The surface covered by the nanobody in this study consists of a loop, a neighboring strand and a short helical turn on a DUF2442 domain-containing protein from Burkholderiaceae. All structures and outcomes here come from computed assessments of the interface, not from binding measurements.

Target sequence: MKGAAVNVHFDARFMVLDLADGRAAHFPLSQFPALASASPMEREHFAISIDKQRLYWPELQQDLSVTALLQPLDENTLH

Starting nanobody (VHH) sequence: EVQLVESGGGLVQAGGSLRLSCVASGITISTNVLAWYRQPPGNERDWVATIWKESLTYADSVKGRFTVSRDNAKNTLYLQMNSLEPEDTATYYCWDFQYDIWGQGTLVTVSS

The predicted pose of the binder on its target:
């Protein structure tokens, strides 16, 4: 089942993806070199697709799939 | 129905200029990420320029020559192309990120 993204935010080490069901997923920022090297303003300048399955940072040309991001956090990796 | 329709392509001599238009219907483009892509004959589709809010970004190959803009009242995206080179020959497409829709394209041919 696909998660639906409602927000993205960052701390010093992680990209944090907020989902419509209230969960938050954390991804090491090092996994996204363009985001890791970007300014705070560039990181916050993103769009979420209408189906909430895609994230896009136009200034960085970074496109991420919510489904792909959440695949490793599925039943096989979470307890 | 959501639709994007490009126009303004044609034949132009190197050094010339063209302005492309992309008229949107069924969506309001003012709040969306809009982009121009181009596909040279026999090649992959390449990114050209993006507009979102106040942010304008360009591929290195077109910086200083191309300008993207939009007219929200006409629900239209523009690409002003100056100092055209034969390498700019391609079918030009507009794209809306939020809805993941493309126009049918408009052909630009730049002769030497």
């Amino acid at each position: 089942m696909k998660g639906a993204a409602v927000n993205v935010h960052f701390d010093a080490r992680f990209m944090v993806l907020d989902l419509a069901d209230g969960r938050a997923a954390h991804f090491p920022l090092s996994q996204f070199p363009a985001l890791a090297s970007a300014s705070p303003m560039e990181r916050e300048h993103f769009a979420i697709s209408i189906d909430k399955q895609r994230l896009y940072w136009p200034e960085l040309q970074q496109d991420l799939s919510v489904t792909a991001l959440l695949q490793p956090l599925d039943e096989n990796t979470l307890h | 129905e959501v639709q994007l329709v490009e126009s303004g392509g044609g034949l132009v001599q190197a050094g010339g200029s063209l302005r492309l238009s992309c008229v949107a219907s069924g969506i309001t483009i003012s709040t969306n990420v809009l982009a121009w892509y181009r596909q040279p004959p026999g090649n992959e589709r390449d990114w050209v320029a993006t507009i979102w809010k106040e942010s304008l970004t360009y591929a290195d190959s077109v910086k200083g020559r191309f300008t993207v803009s939009r007219d929200n009242a006409k629900n239209t995206l523009y690409l002003q192309m100056n100092s055209l080179e034969p390498e700019d020959t391609a079918t030009y497409y507009c794209w809306d990120f939020q809805y993941d829709i493309w126009g049918q394209g408009t052909l630009v041919t730049v002769s030497s």

Numbering is sequential along each chain and follows no antibody scheme. On the target, the loop spans H45 to I50, the strand R54 to Y56, and the turn P58 and E59, with Q61 just beyond. In the starting model, binder F97 lies across both loop and strand, while binder V33, T50 and W52 gather around target P58. All mutations are in the binder, and each variant is compared with the parent, the best design up to that point.

The first variant, T57R in CDR2, is computed to be unfavorable. The threonine rests against target E59, and arginine keeps this contact while adding a hydrogen bond to the E59 backbone. No salt bridge to the glutamate is modelled, and the contacts do not explain the decline. T57 is retained.

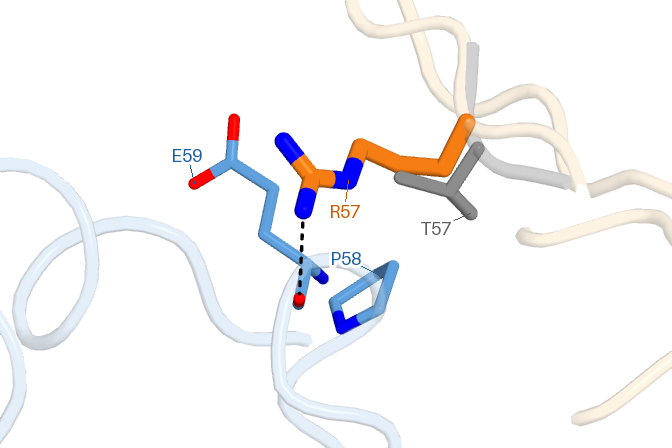
T57R beside target P58 and E59, with the old side chain in gray, the new one in orange and target residues in blue. Here and below, any dashes link polar atoms that lie close in one sampled model; the description keeps to bonds found in a majority of the models.

W95Y, in CDR3, is expected to reduce affinity sharply. The parent's tryptophan lies against target Y56, whereas the tyrosine variant cannot be placed reliably on the target. The broad indole probably supplies packing that a smaller, hydroxyl-bearing ring cannot, and W95 stays.

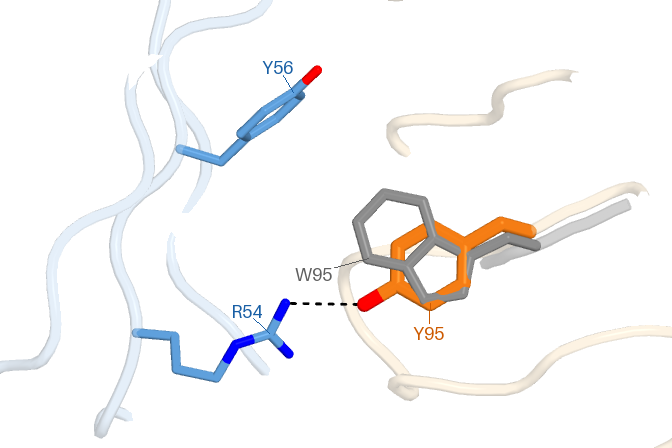
W95Y with target R54 and Y56.

The CDR2 mutation T50I is strongly disfavored by the calculation. Binder T50 touches the ring of target P58, and with isoleucine the binding geometry becomes uncertain. Both side chains are β-branched, so the extra bulk of isoleucine may be hard to fit beside the proline. The starting design remains the parent.

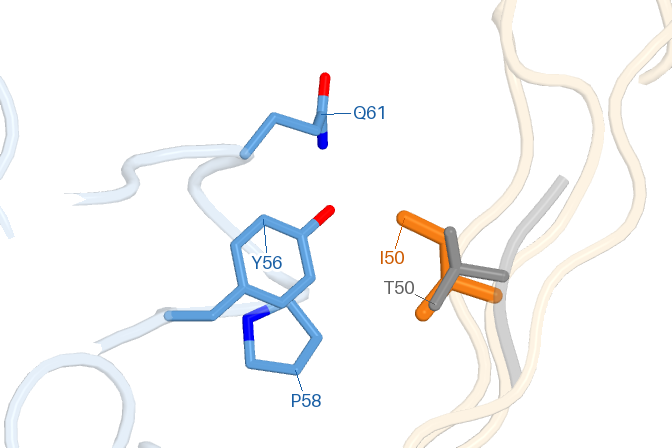
T50I with target Y56, P58 and Q61.

Combining V33L, T50V and Q98H gives a better predicted binder. In CDR1, leucine preserves the contacts of V33 with target Y56 and P58 and also reaches A47. Binder V50 still meets target P58, with a methyl in place of the threonine hydroxyl, a reasonable match for a nonpolar ring. Binder H98 keeps the main-chain hydrogen bond that Q98 makes with the backbone of target I50. Elsewhere, binder W52 gains a hydrogen bond to the backbone of target F46. Fuller hydrophobic packing is a plausible cause of the gain, although no single mutation can be credited. All three pass into the new parent.

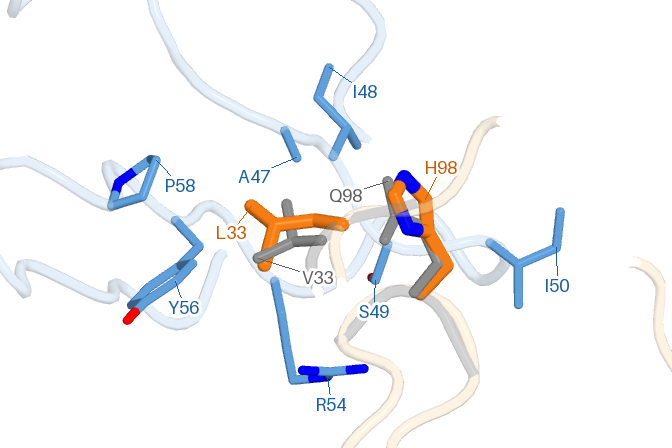
Q98H and V33L with target A47 to I50, R54, Y56 and P58.

On this background, V50F is expected to reduce affinity. Phenylalanine maintains the contact with target P58 and extends to E59, but a large nonpolar ring is an unpromising partner for glutamate and may crowd the turn. Together with T50I, this suggests that binder position 50 suits a small side chain, and valine is kept.

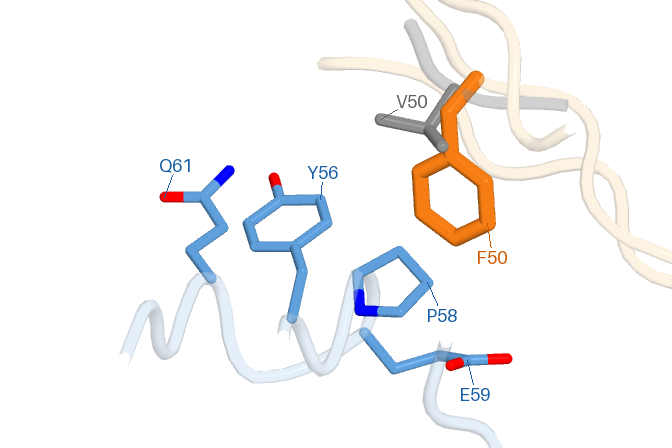
V50F with target Y56, P58, E59 and Q61.

The variant carrying W52Y, H98W and Y99N is a much poorer predicted binder. Tyrosine at 52 still touches target H45, F46 and A47 and hydrogen-bonds to the F46 backbone, but it no longer reaches P58. Binder W98 retains the backbone bond to target I50 and adds packing against it. Binder N99 only grazes target I50 and R54, where Y99 lies against I50. The lost nonpolar contacts may outweigh the added one, though the effects cannot be separated. The parent is unchanged.

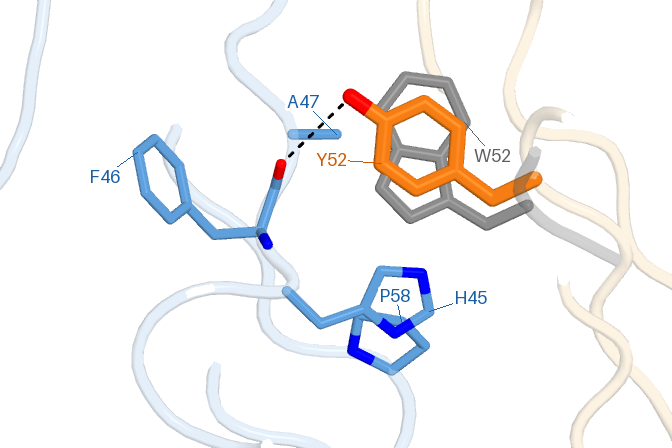
W52Y with target H45, F46, A47 and P58.

S55T, in CDR2, is favored by the calculation. Serine forms a hydrogen bond to target E59, whereas threonine packs against that residue without the bond. The added methyl may offer a closer fit that is worth more than a polar interaction for which water can compete. T55 is carried forward.

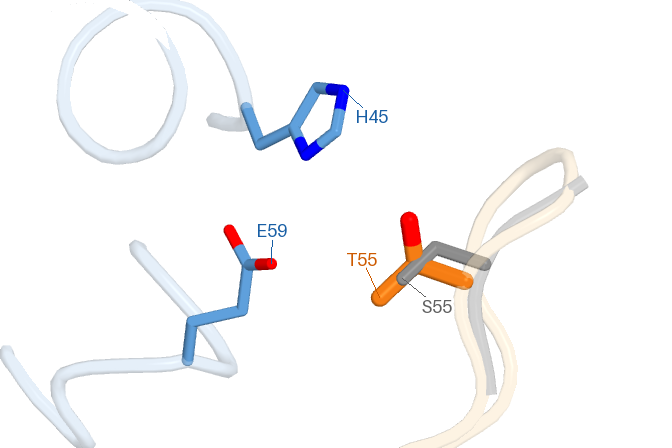
S55T with target H45 and E59.

Together, L33F, F97Y and D100K are computed to be highly unfavorable. No dependable complex emerges, so only the parent's contacts offer clues. Binder L33 sits against target A47, Y56 and P58, where phenylalanine may be too large. Binder F97 touches target A47 to S49 and R54 to Y56, a setting that may have no room for a hydroxyl. Binder D100 lies against target R54, so lysine would bring like charges together. Any of these could contribute, and none is adopted.

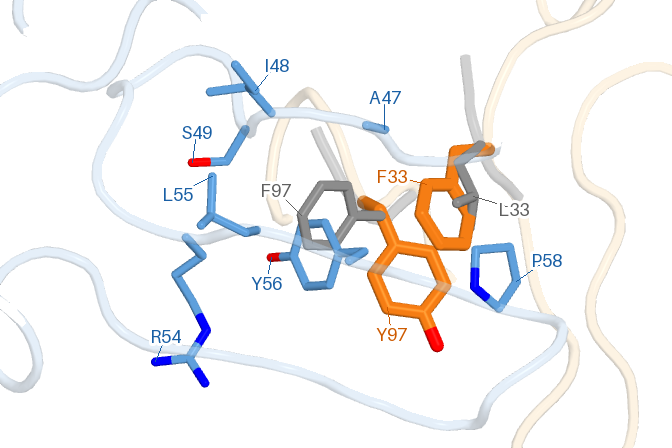
F97Y and L33F with target A47 to S49, R54 to Y56 and P58.

The calculation strongly disfavors the combination of L33T, T55S and Y99L. Threonine puts a shorter, polar side chain where leucine covers target A47, Y56 and P58. Serine undoes the earlier gain beside target E59, and leucine at 99 removes the aromatic ring that meets target I50. The variant has no well-defined placement from which to apportion the loss, and it is discarded.

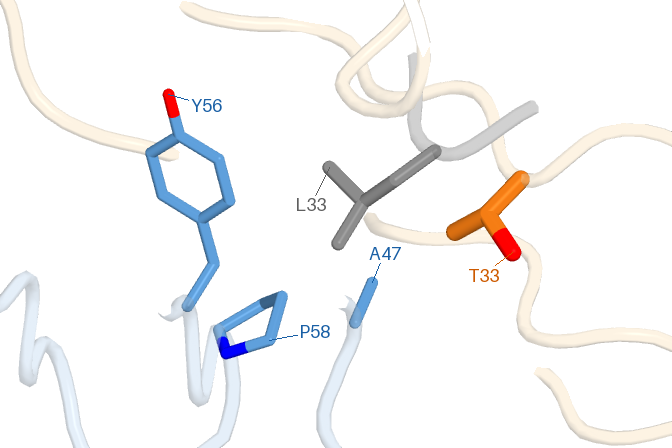
L33T with target A47, Y56 and P58.

N32H, in CDR1, is expected to enhance affinity. Neither asparagine nor histidine touches the target consistently, so direct contacts do not account for the result. An indirect effect on the loop that presents the adjacent binder residue L33 is possible, but remains conjecture. This variant becomes the parent.

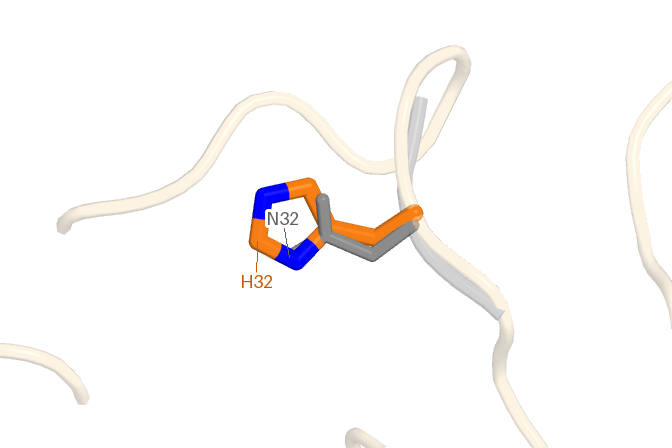
N32H, with no target residue near enough to be drawn.

Introducing T57R, Y99W and D100Y yields a far poorer predicted binder. In the parent, binder T57 only brushes target P58 and E59, while binder Y99 and D100 contact target I50 and R54, respectively. The variant's own contacts cannot be assigned with confidence. T57R is already unfavorable alone in the starting design, and the other mutations enlarge adjacent CDR3 side chains while removing a negative charge near the target arginine. The parent is retained.

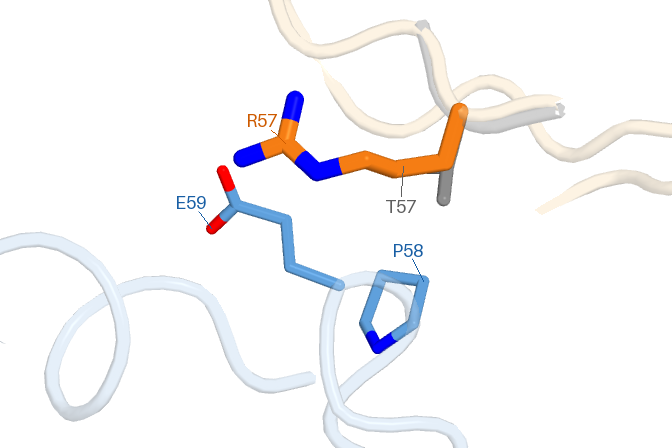
T57R with target P58 and E59, the variant superimposed on the parent's pose.

W52L, T57F and D100E are jointly expected to cause a large reduction in affinity. The model finds no convincing bound arrangement. In the parent, binder W52 covers target F46, A47 and P58 and hydrogen-bonds to the F46 backbone, and leucine has neither its flat surface nor its ring NH. That loss is a likely contributor, but the new ring near target E59 and the longer acid near target R54 may also matter. All three are set aside.

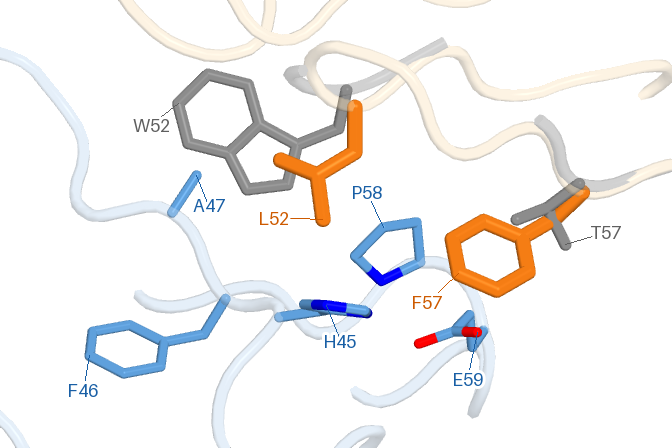
W52L and T57F with target H45 to A47, P58 and E59, the variant superimposed on the parent's pose.

The single mutation L33M is computed to be strongly unfavorable. Methionine touches the same target residues as leucine, namely A47, Y56 and P58, but the surrounding interface changes. Binder W52 gains packing and a backbone hydrogen bond with target H45, while binder W95 loses its contact with target Y56. The longer, unbranched side chain may shift the nanobody at the expense of that aromatic pairing, an interpretation consistent with W95Y. L33 stays.

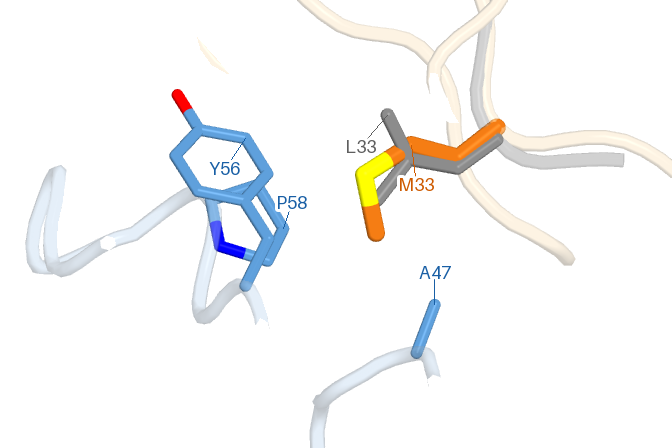
L33M with target A47, Y56 and P58.

A variant with L33F, F97Y and Y99G is heavily disfavored by the calculation, and its orientation on the target is unresolved. It again enlarges the binder side chains that share target A47 and Y56, while glycine removes the side chain covering target I50 and may loosen CDR3. D100 is intact here, so a large loss can accompany L33F and F97Y without the charge reversal. The parent stands.

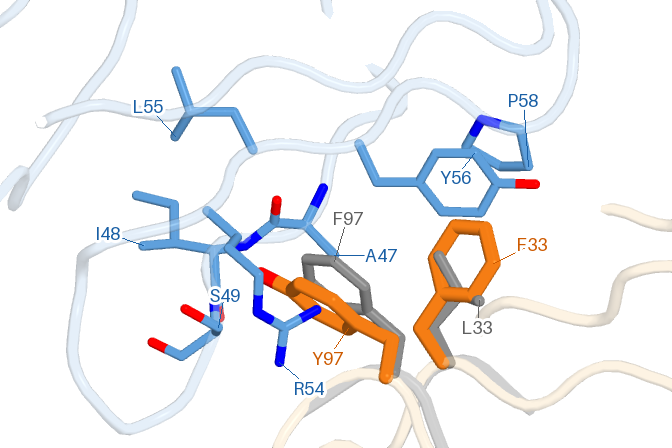
F97Y and L33F with target A47 to S49, R54 to Y56 and P58, the variant superimposed on the parent's pose.

With L33I, T57A and F97Y, the nanobody is a much poorer predicted binder and lacks a trustworthy bound model. Isoleucine moves the branch point of the side chain facing target A47, Y56 and P58, and alanine trims a residue only marginally in contact with the turn. Every variant containing F97Y fares badly, which would fit a hydroxyl being unwelcome between the target's loop and strand. However, each also replaces binder L33, which is sensitive on its own, so the effect of tyrosine is not isolated. These mutations are not kept.

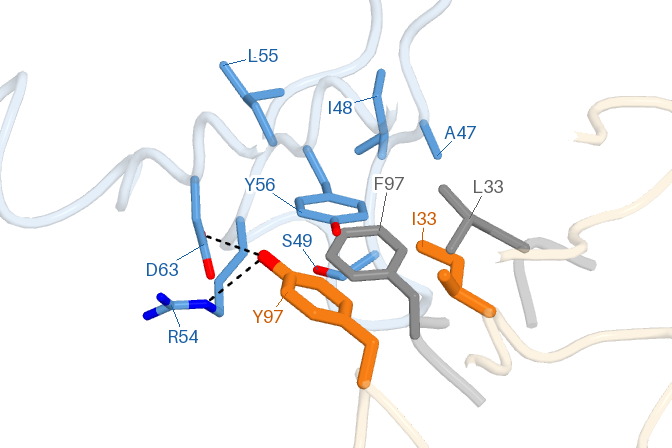
F97Y and L33I with target A47 to S49, R54 to Y56 and D63.

W52I is expected to reduce affinity greatly. Isoleucine is hydrophobic, but its side chain cannot donate a hydrogen bond to the backbone of target F46 and is unlikely to span F46, A47 and P58 as tryptophan does. No reliable complex is obtained. The result suggests that this site needs the breadth of the indole and perhaps its NH, in keeping with the variants containing W52Y and W52L. W52 is retained.

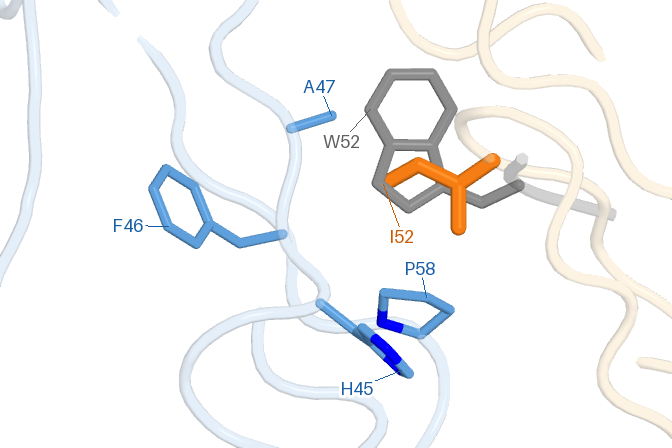
W52I with target H45, F46, A47 and P58.

The best design overall carries N32H, V33L, T50V, S55T and Q98H. It is a far better predicted binder than the starting nanobody, and its interface is modelled with confidence.

Final sequence: EVQLVESGGGLVQAGGSLRLSCVASGITISTHLLAWYRQPPGNERDWVAVIWKETLTYADSVKGRFTVSRDNAKNTLYLQMNSLEPEDTATYYCWDFHYDIWGQGTLVTVSS

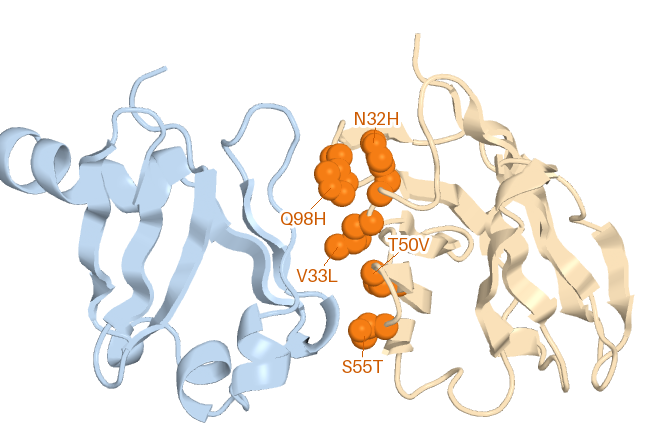
The final complex, with the target in pale blue, the binder in pale orange and side chains that differ from the start as orange spheres.

Against this target, the predictions favor a closely fitted aromatic and aliphatic surface centered on target A47, Y56 and P58. On the binder, they favor tryptophan at 52 to bridge the loop and turn and bond to the target F46 backbone, and tryptophan at 95 to meet target Y56. The best design also keeps phenylalanine at 97, spanning loop and strand with a backbone hydrogen bond to target R54. Leucine at 33 and a compact valine at 50, adopted together with H98, complete this core.

At the rim, the favored arrangement places binder T55 against target E59, binder Y99 against target I50, binder D100 beside target R54, and the binder's framework W47, which is never varied, against target Q61. Binder position 98 holds target I50 through its backbone, and histidine is preferred at binder position 32 despite having no steady contact.

The predictions disfavor smaller replacements for binder W52 or W95, methionine at 33, side chains bulkier than valine at 50, and arginine at 57. F97Y, the other replacements of L33, and changes to Y99 or D100 also warrant caution, although they are seen only in combinations. Added contacts or hydrogen bonds do not by themselves raise predicted affinity on this surface, where the calculation tends to favor modest changes that preserve the aromatic packing.